An arginine on a surface loop of the ADP-ribose glycohydrolase OARD1 stood out at this site, where it faced a cluster of acidic side chains on a 92-residue helical minibinder. All structures and outcomes below were computed, so treat them as plausible predictions that no experiment has checked.

Target: MAGSPNEDSEGSRITYVKGDLFACPQTDSLVHCISEDCRMGAGIAVLFKKKFGGVQELLNQQKKSGEVAVLKRDGRYIYYLITKKRASHKPTYENLRKSLEAMKSHCLKNGVTDLSMPRIGCGLDRLQWENVSAIIEEVFEATDIRITVYTL

Starting binder: MTEEEREDIREPISWFKEVLEALRGSEDYLEIYPELKQKYLDIAEDAGVDTSEMKKVMARYGKALKKYNSKAIYLSFIDTLYAELSAIEAAL

That arginine was the target's Arg39. Swaps always refer to the binder, and the parent sequence is the best design up to that point.

## Candidate 1: Asp42

Asp42 to Ser was evaluated for its effect on binding, and the prediction was strongly unfavorable. On helix 2, Asp42 had made a salt bridge and a backbone hydrogen bond with target Arg39 and rested against target Ala87 and Ser88. The variant could not be placed reliably, perhaps because nothing compensated for the lost charge pairing.

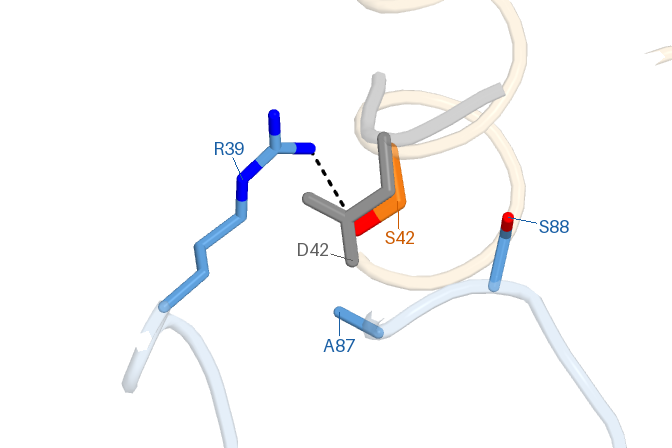
Asp42 to Ser near target Arg39, Ala87 and Ser88, with the old side chain gray, the new one orange and target residues blue. These views use one predicted model apiece and draw its polar contacts as dashes; the discussion ignores those that don't recur across predictions.

## Candidate 2: Pro12, Trp15, Asp42

With Pro12 to Leu, Trp15 to Arg and Asp42 to Trp, predicted binding was far worse than the parent's. On helix 1, Pro12 had touched target Ser88 and His89, while Trp15 had lain against target His89, Lys90, Asp125 and Arg126. No dependable binding arrangement emerged, and the blame could not be divided among the swaps.

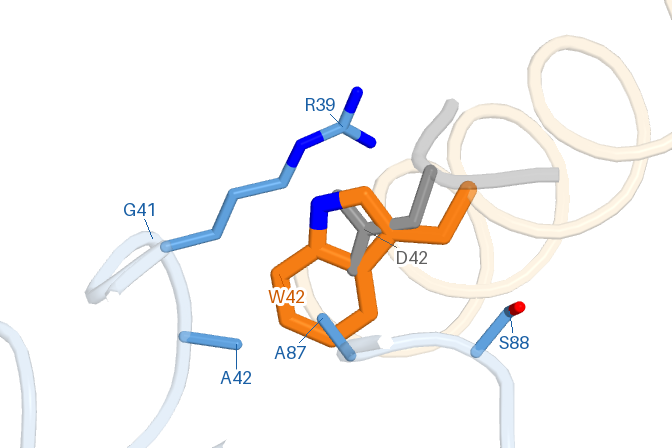
Asp42 to Trp near target Arg39, Ala87 and Ser88.

## Candidate 3: Val19

Modelled binding by the Val19 to Ile variant surpassed that of the parent. Valine on helix 1 had only grazed target Leu124 and Arg126, whereas isoleucine settled against Arg126. The extra carbon probably filled a gap, although binder Lys39 lost contact with target Leu124. Ile19 was carried forward.

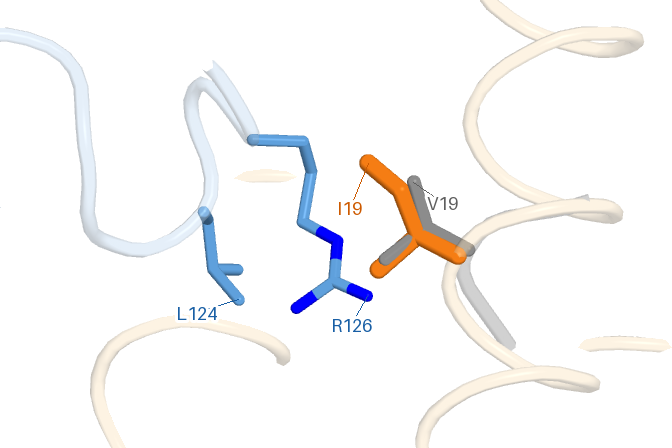
Val19 to Ile beside target Leu124 and Arg126.

## Candidate 4: Trp15

For Trp15 to Phe, the computed effect on binding was favorable. Phenylalanine kept the contacts with target His89, Lys90, Asp125 and Arg126, giving up only target Pro91. The smaller ring may have fitted more comfortably, though the contacts alone did not explain the gain. Phe15 joined the parent sequence.

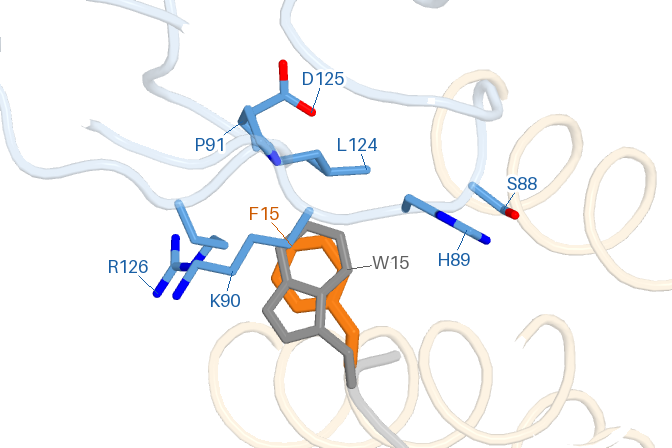
Trp15 to Phe among target His89, Lys90, Pro91, Asp125 and Arg126.

## Candidate 5: Asp46

Next to the parent, the Asp46 to Arg variant was predicted to bind far worse. Asp46 on helix 2 had formed salt bridges with target Arg39 and Arg86. A positive charge there probably turned attraction into repulsion, and the binder's position became uncertain.

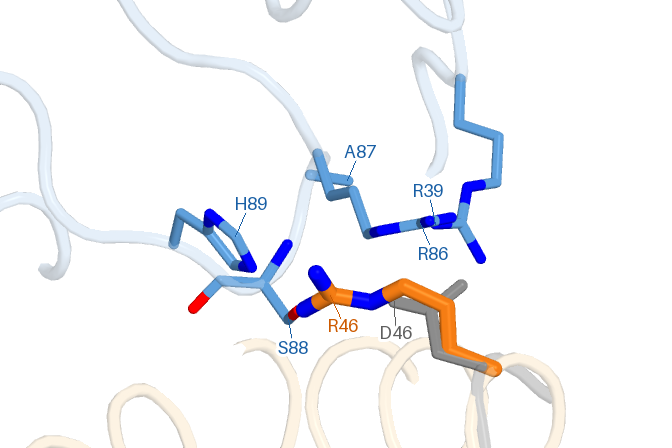
Asp46 to Arg near target Arg39 and Arg86, with the variant laid onto the earlier design's pose.

## Candidate 6: Phe15

Expected binding by the Phe15 to Tyr variant trailed the parent's by a wide margin. Tyrosine still touched target Lys90 and Arg126 and hydrogen-bonded to the target backbone at Leu124 and Asp125, but it no longer packed against target His89 or Asp125. Accommodating the hydroxyl may have shifted the ring, costing more than the new bonds repaid.

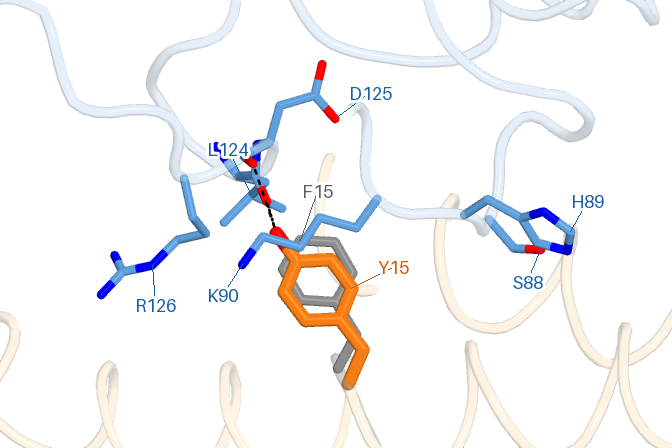
Phe15 to Tyr near target His89, Lys90, Leu124, Asp125 and Arg126.

## Candidate 7: Gln38, Lys39, Asp42

Gln38 to Asp, Lys39 to Arg and Asp42 to Ala together drew a favorable binding prediction. Asp38 kept glutamine's contacts with target Gly41 and Ala42 and added a salt bridge to target Arg39. The binder's new Arg39 stayed near the like charge of target Lys84, but gained a salt bridge to target Asp125, plus packing and a backbone hydrogen bond at target Ser88.

Binder Ala42 merely rested against target Arg39, and binder Asp46 also lost its bridge to that arginine. The new charge pairs may have made an acid at position 42 dispensable, though no single swap could be credited. All three were kept.

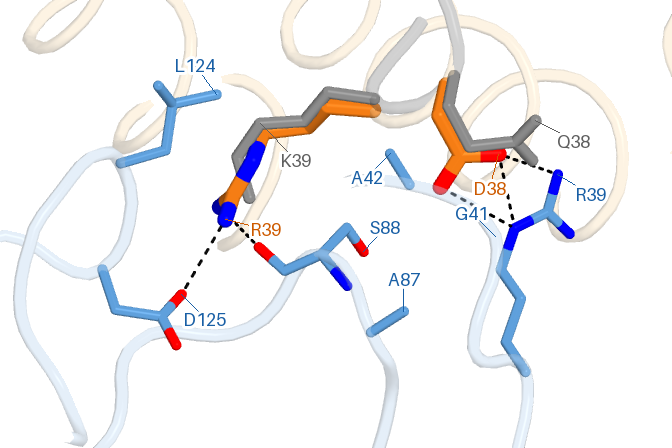
Lys39 to Arg and Gln38 to Asp near target Arg39, Gly41, Ala42, Ser88 and Asp125.

## Candidate 8: Phe15

The Phe15 to Val variant bound far worse than the parent in the model. Of the ring's contacts with target His89, Lys90, Asp125 and Arg126, only a faint touch on Arg126 remained. Valine was probably too short to span the two loops. Target Ser88 also traded its hydrogen bond with binder Arg39 for one with binder Asp46.

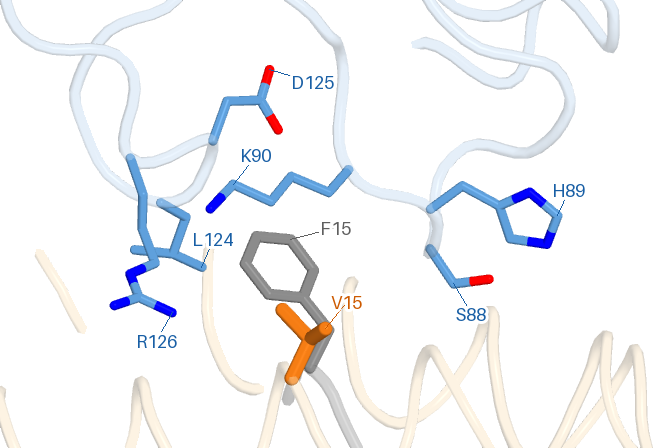
Phe15 to Val near target His89, Lys90, Asp125 and Arg126.

## Candidate 9: Leu36, Ile43, Glu45

With Leu36 to Ile, Ile43 to Val and Glu45 to Lys, predicted binding fell behind the parent's. Position 36 brushed target Leu124 as before, while Val43 largely withdrew from target Ser88. Lys45 replaced a salt bridge to target Arg39 with a like charge, and binder Asp8 lost its backbone hydrogen bond to target His89. Repulsion and looser packing could both have contributed.

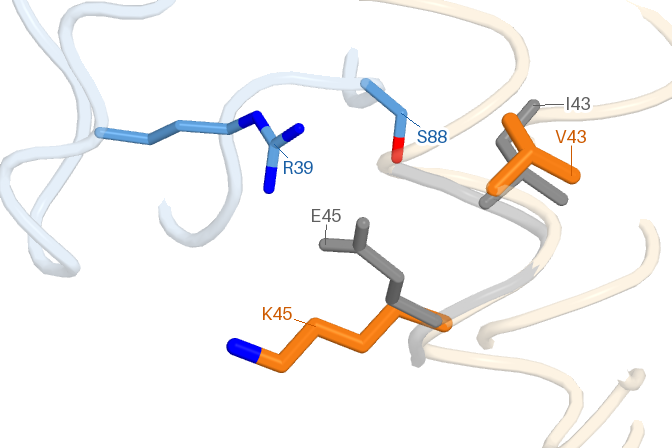
Glu45 to Lys and Ile43 to Val beside target Arg39 and Ser88.

## Candidate 10: Leu23

The computed effect of Leu23 to Lys on binding was neutral. Both side chains only skimmed target Leu124 from helix 1, so there was probably little to lose. The parent kept Leu23.

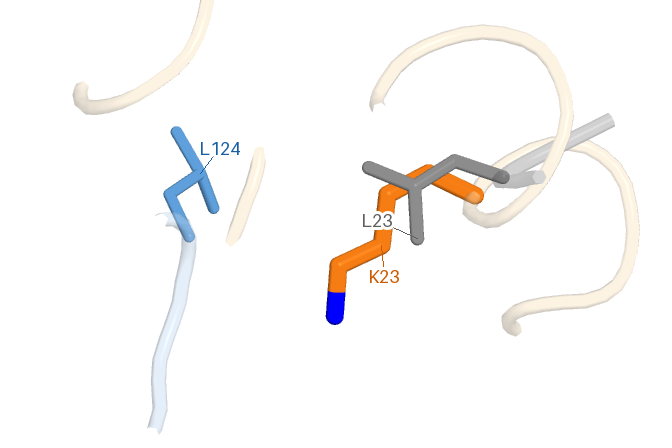
Leu23 to Lys near target Leu124.

## Candidate 11: Leu36, Arg39, Glu45

Combining Leu36 to Ile, Arg39 to Met and Glu45 to Asn gave much worse predicted binding than the parent. Ile36 remained marginal. Met39 lay against target Leu124 but gave up arginine's links to target Asp125 and Ser88, while Asn45 lost the bridge to target Arg39. Binder Asp8 also lost its hydrogen bond to target His89, and binder Phe15 its contact with target Asp125. The missing charge pairs were plausible causes.

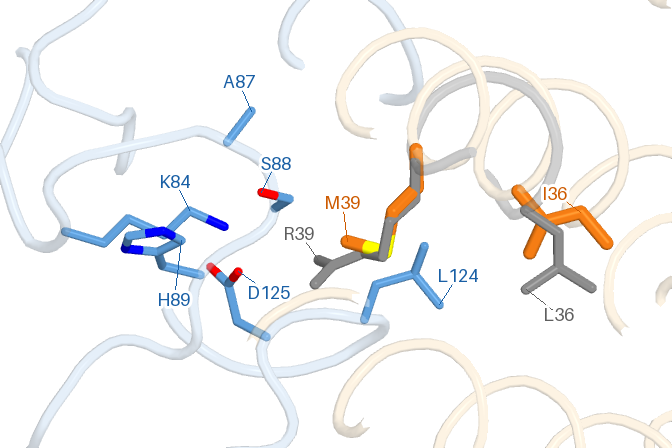
Arg39 to Met and Leu36 to Ile near target Ser88, Leu124 and Asp125.

## Candidate 12: Leu36

Modelled binding with Leu36 to Ile alone resembled the parent's. Either residue scarcely reached target Leu124, and losing the hydrogen bond from binder Arg39 to target Ser88 had no evident cost. This suggested that the other swaps drove the declines in candidates 9 and 11. Leu36 stayed.

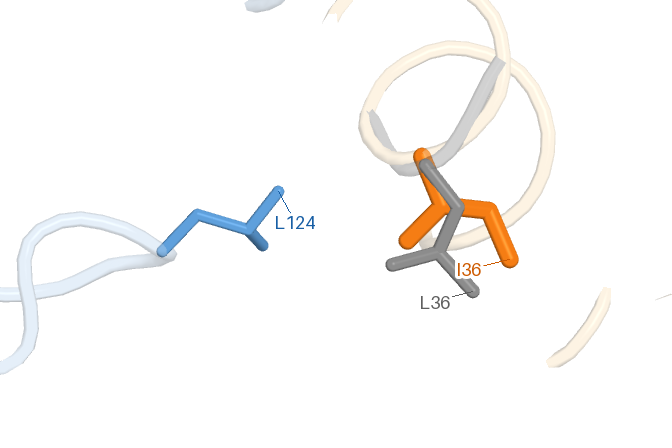
Leu36 to Ile beside target Leu124.

## Candidate 13: Asp8, Pro12, Ile32

For Asp8 to Glu, Pro12 to Ala and Ile32 to Leu, the binding prediction was favorable. Glu8 kept the salt bridge to target Lys85 and packed against target His89 in place of a backbone hydrogen bond. Ala12 retained target Ser88 but left His89, and Leu32 came just within reach of target Leu124. Binder Arg39 lost its hydrogen bond to target Ser88.

These contacts did not clearly explain the gain. Removing a proline may have steadied helix 1, but that swap was not isolated. All three were carried forward.

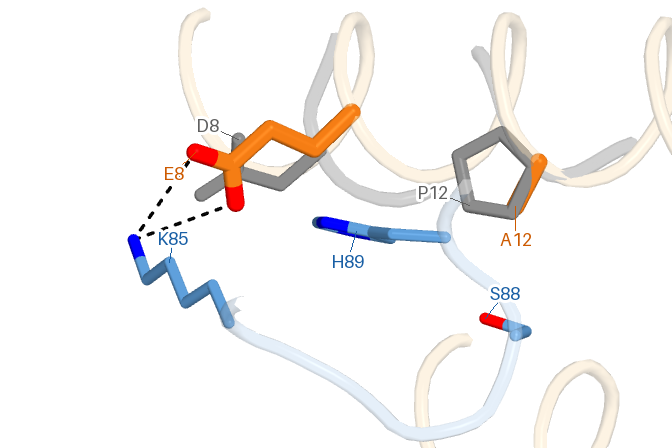
Asp8 to Glu and Pro12 to Ala near target Lys85, Ser88 and His89.

## Candidate 14: Leu23, Asp38, Ala42

Next to the parent, the variant with Leu23 to Trp, Asp38 to Trp and Ala42 to Asp was expected to bind far worse. Trp23 reached target Gly123 and Leu124, while Asp42 bridged to target Arg39 and hydrogen-bonded to target Ser88. Binder Glu8 and Glu35 gained polar contacts too. However, Trp38 lost aspartate's bridge to target Arg39, and binder Arg39 came away from target Ser88 and Leu124. The bulky rings may have distorted the fit.

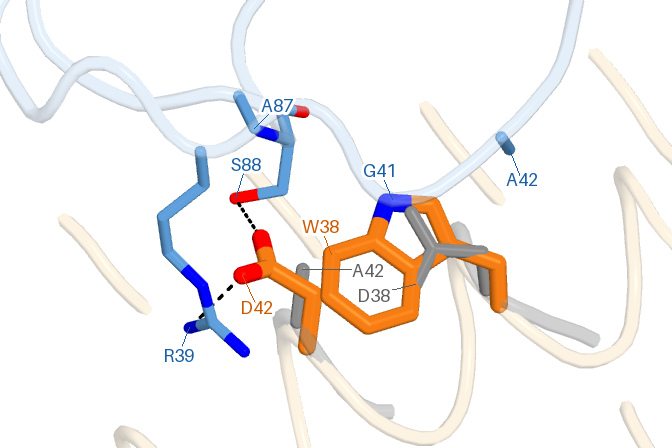
Asp38 to Trp and Ala42 to Asp near target Arg39, Gly41, Ala42 and Ser88.

## Candidate 15: Ile19

Predicted binding by the Ile19 to Trp variant lagged far behind the parent's. Isoleucine by now touched both target Leu124 and Arg126, whereas tryptophan kept only Arg126. Binder Arg39 also lost target Leu124, although binder Asp38 gained packing on target Arg39. The indole was probably too large for this space.

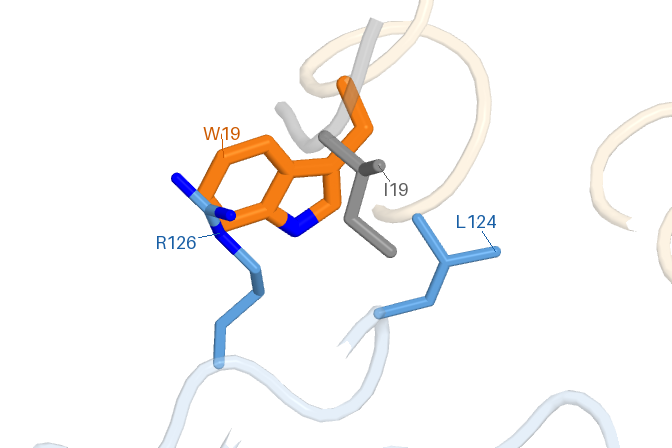
Ile19 to Trp beside target Leu124 and Arg126.

## What the target wants

The best design was candidate 13, with a confidently modelled interface and far better predicted binding than the starting binder.

Final binder: MTEEEREEIREAISFFKEILEALRGSEDYLELYPELKDRYLAIAEDAGVDTSEMKKVMARYGKALKKYNSKAIYLSFIDTLYAELSAIEAAL

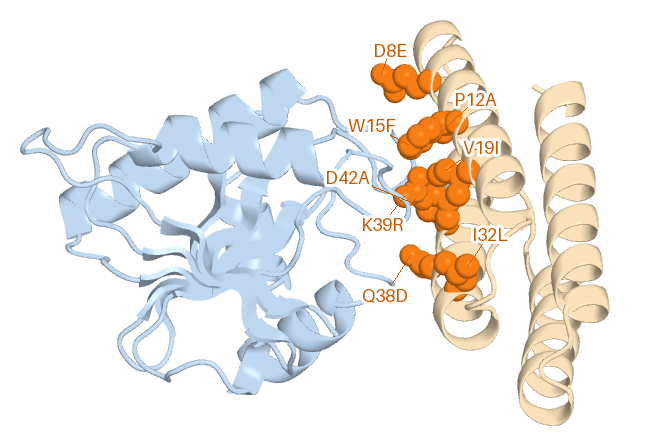
The final complex, with the target pale blue, the binder pale orange and side chains that differ from the start as orange spheres.

On helix 1, the predictions favored Phe15 against target His89, Lys90, Asp125 and Arg126, and a medium-sized hydrophobic Ile19 against target Leu124 and Arg126. Glu8, paired with target Lys85, and a small Ala12 were favored as part of a group.

On helix 2, they favored acids facing the target's arginines: Asp38 and Glu45 for target Arg39, and Asp46 for target Arg86. Binder Arg39 supplied the opposite charge for target Asp125, with binder Ala42 and Ile43 packing nearby. Apart from Asp46, the support for these came from combined swaps. Positions 23 and 36 tolerated the single swaps to Lys and Ile, respectively.

The predictions argued against Tyr or Val at 15, Trp at 19, positive charge at 46 and probably 45, and removing the acid at 42 without compensating contacts.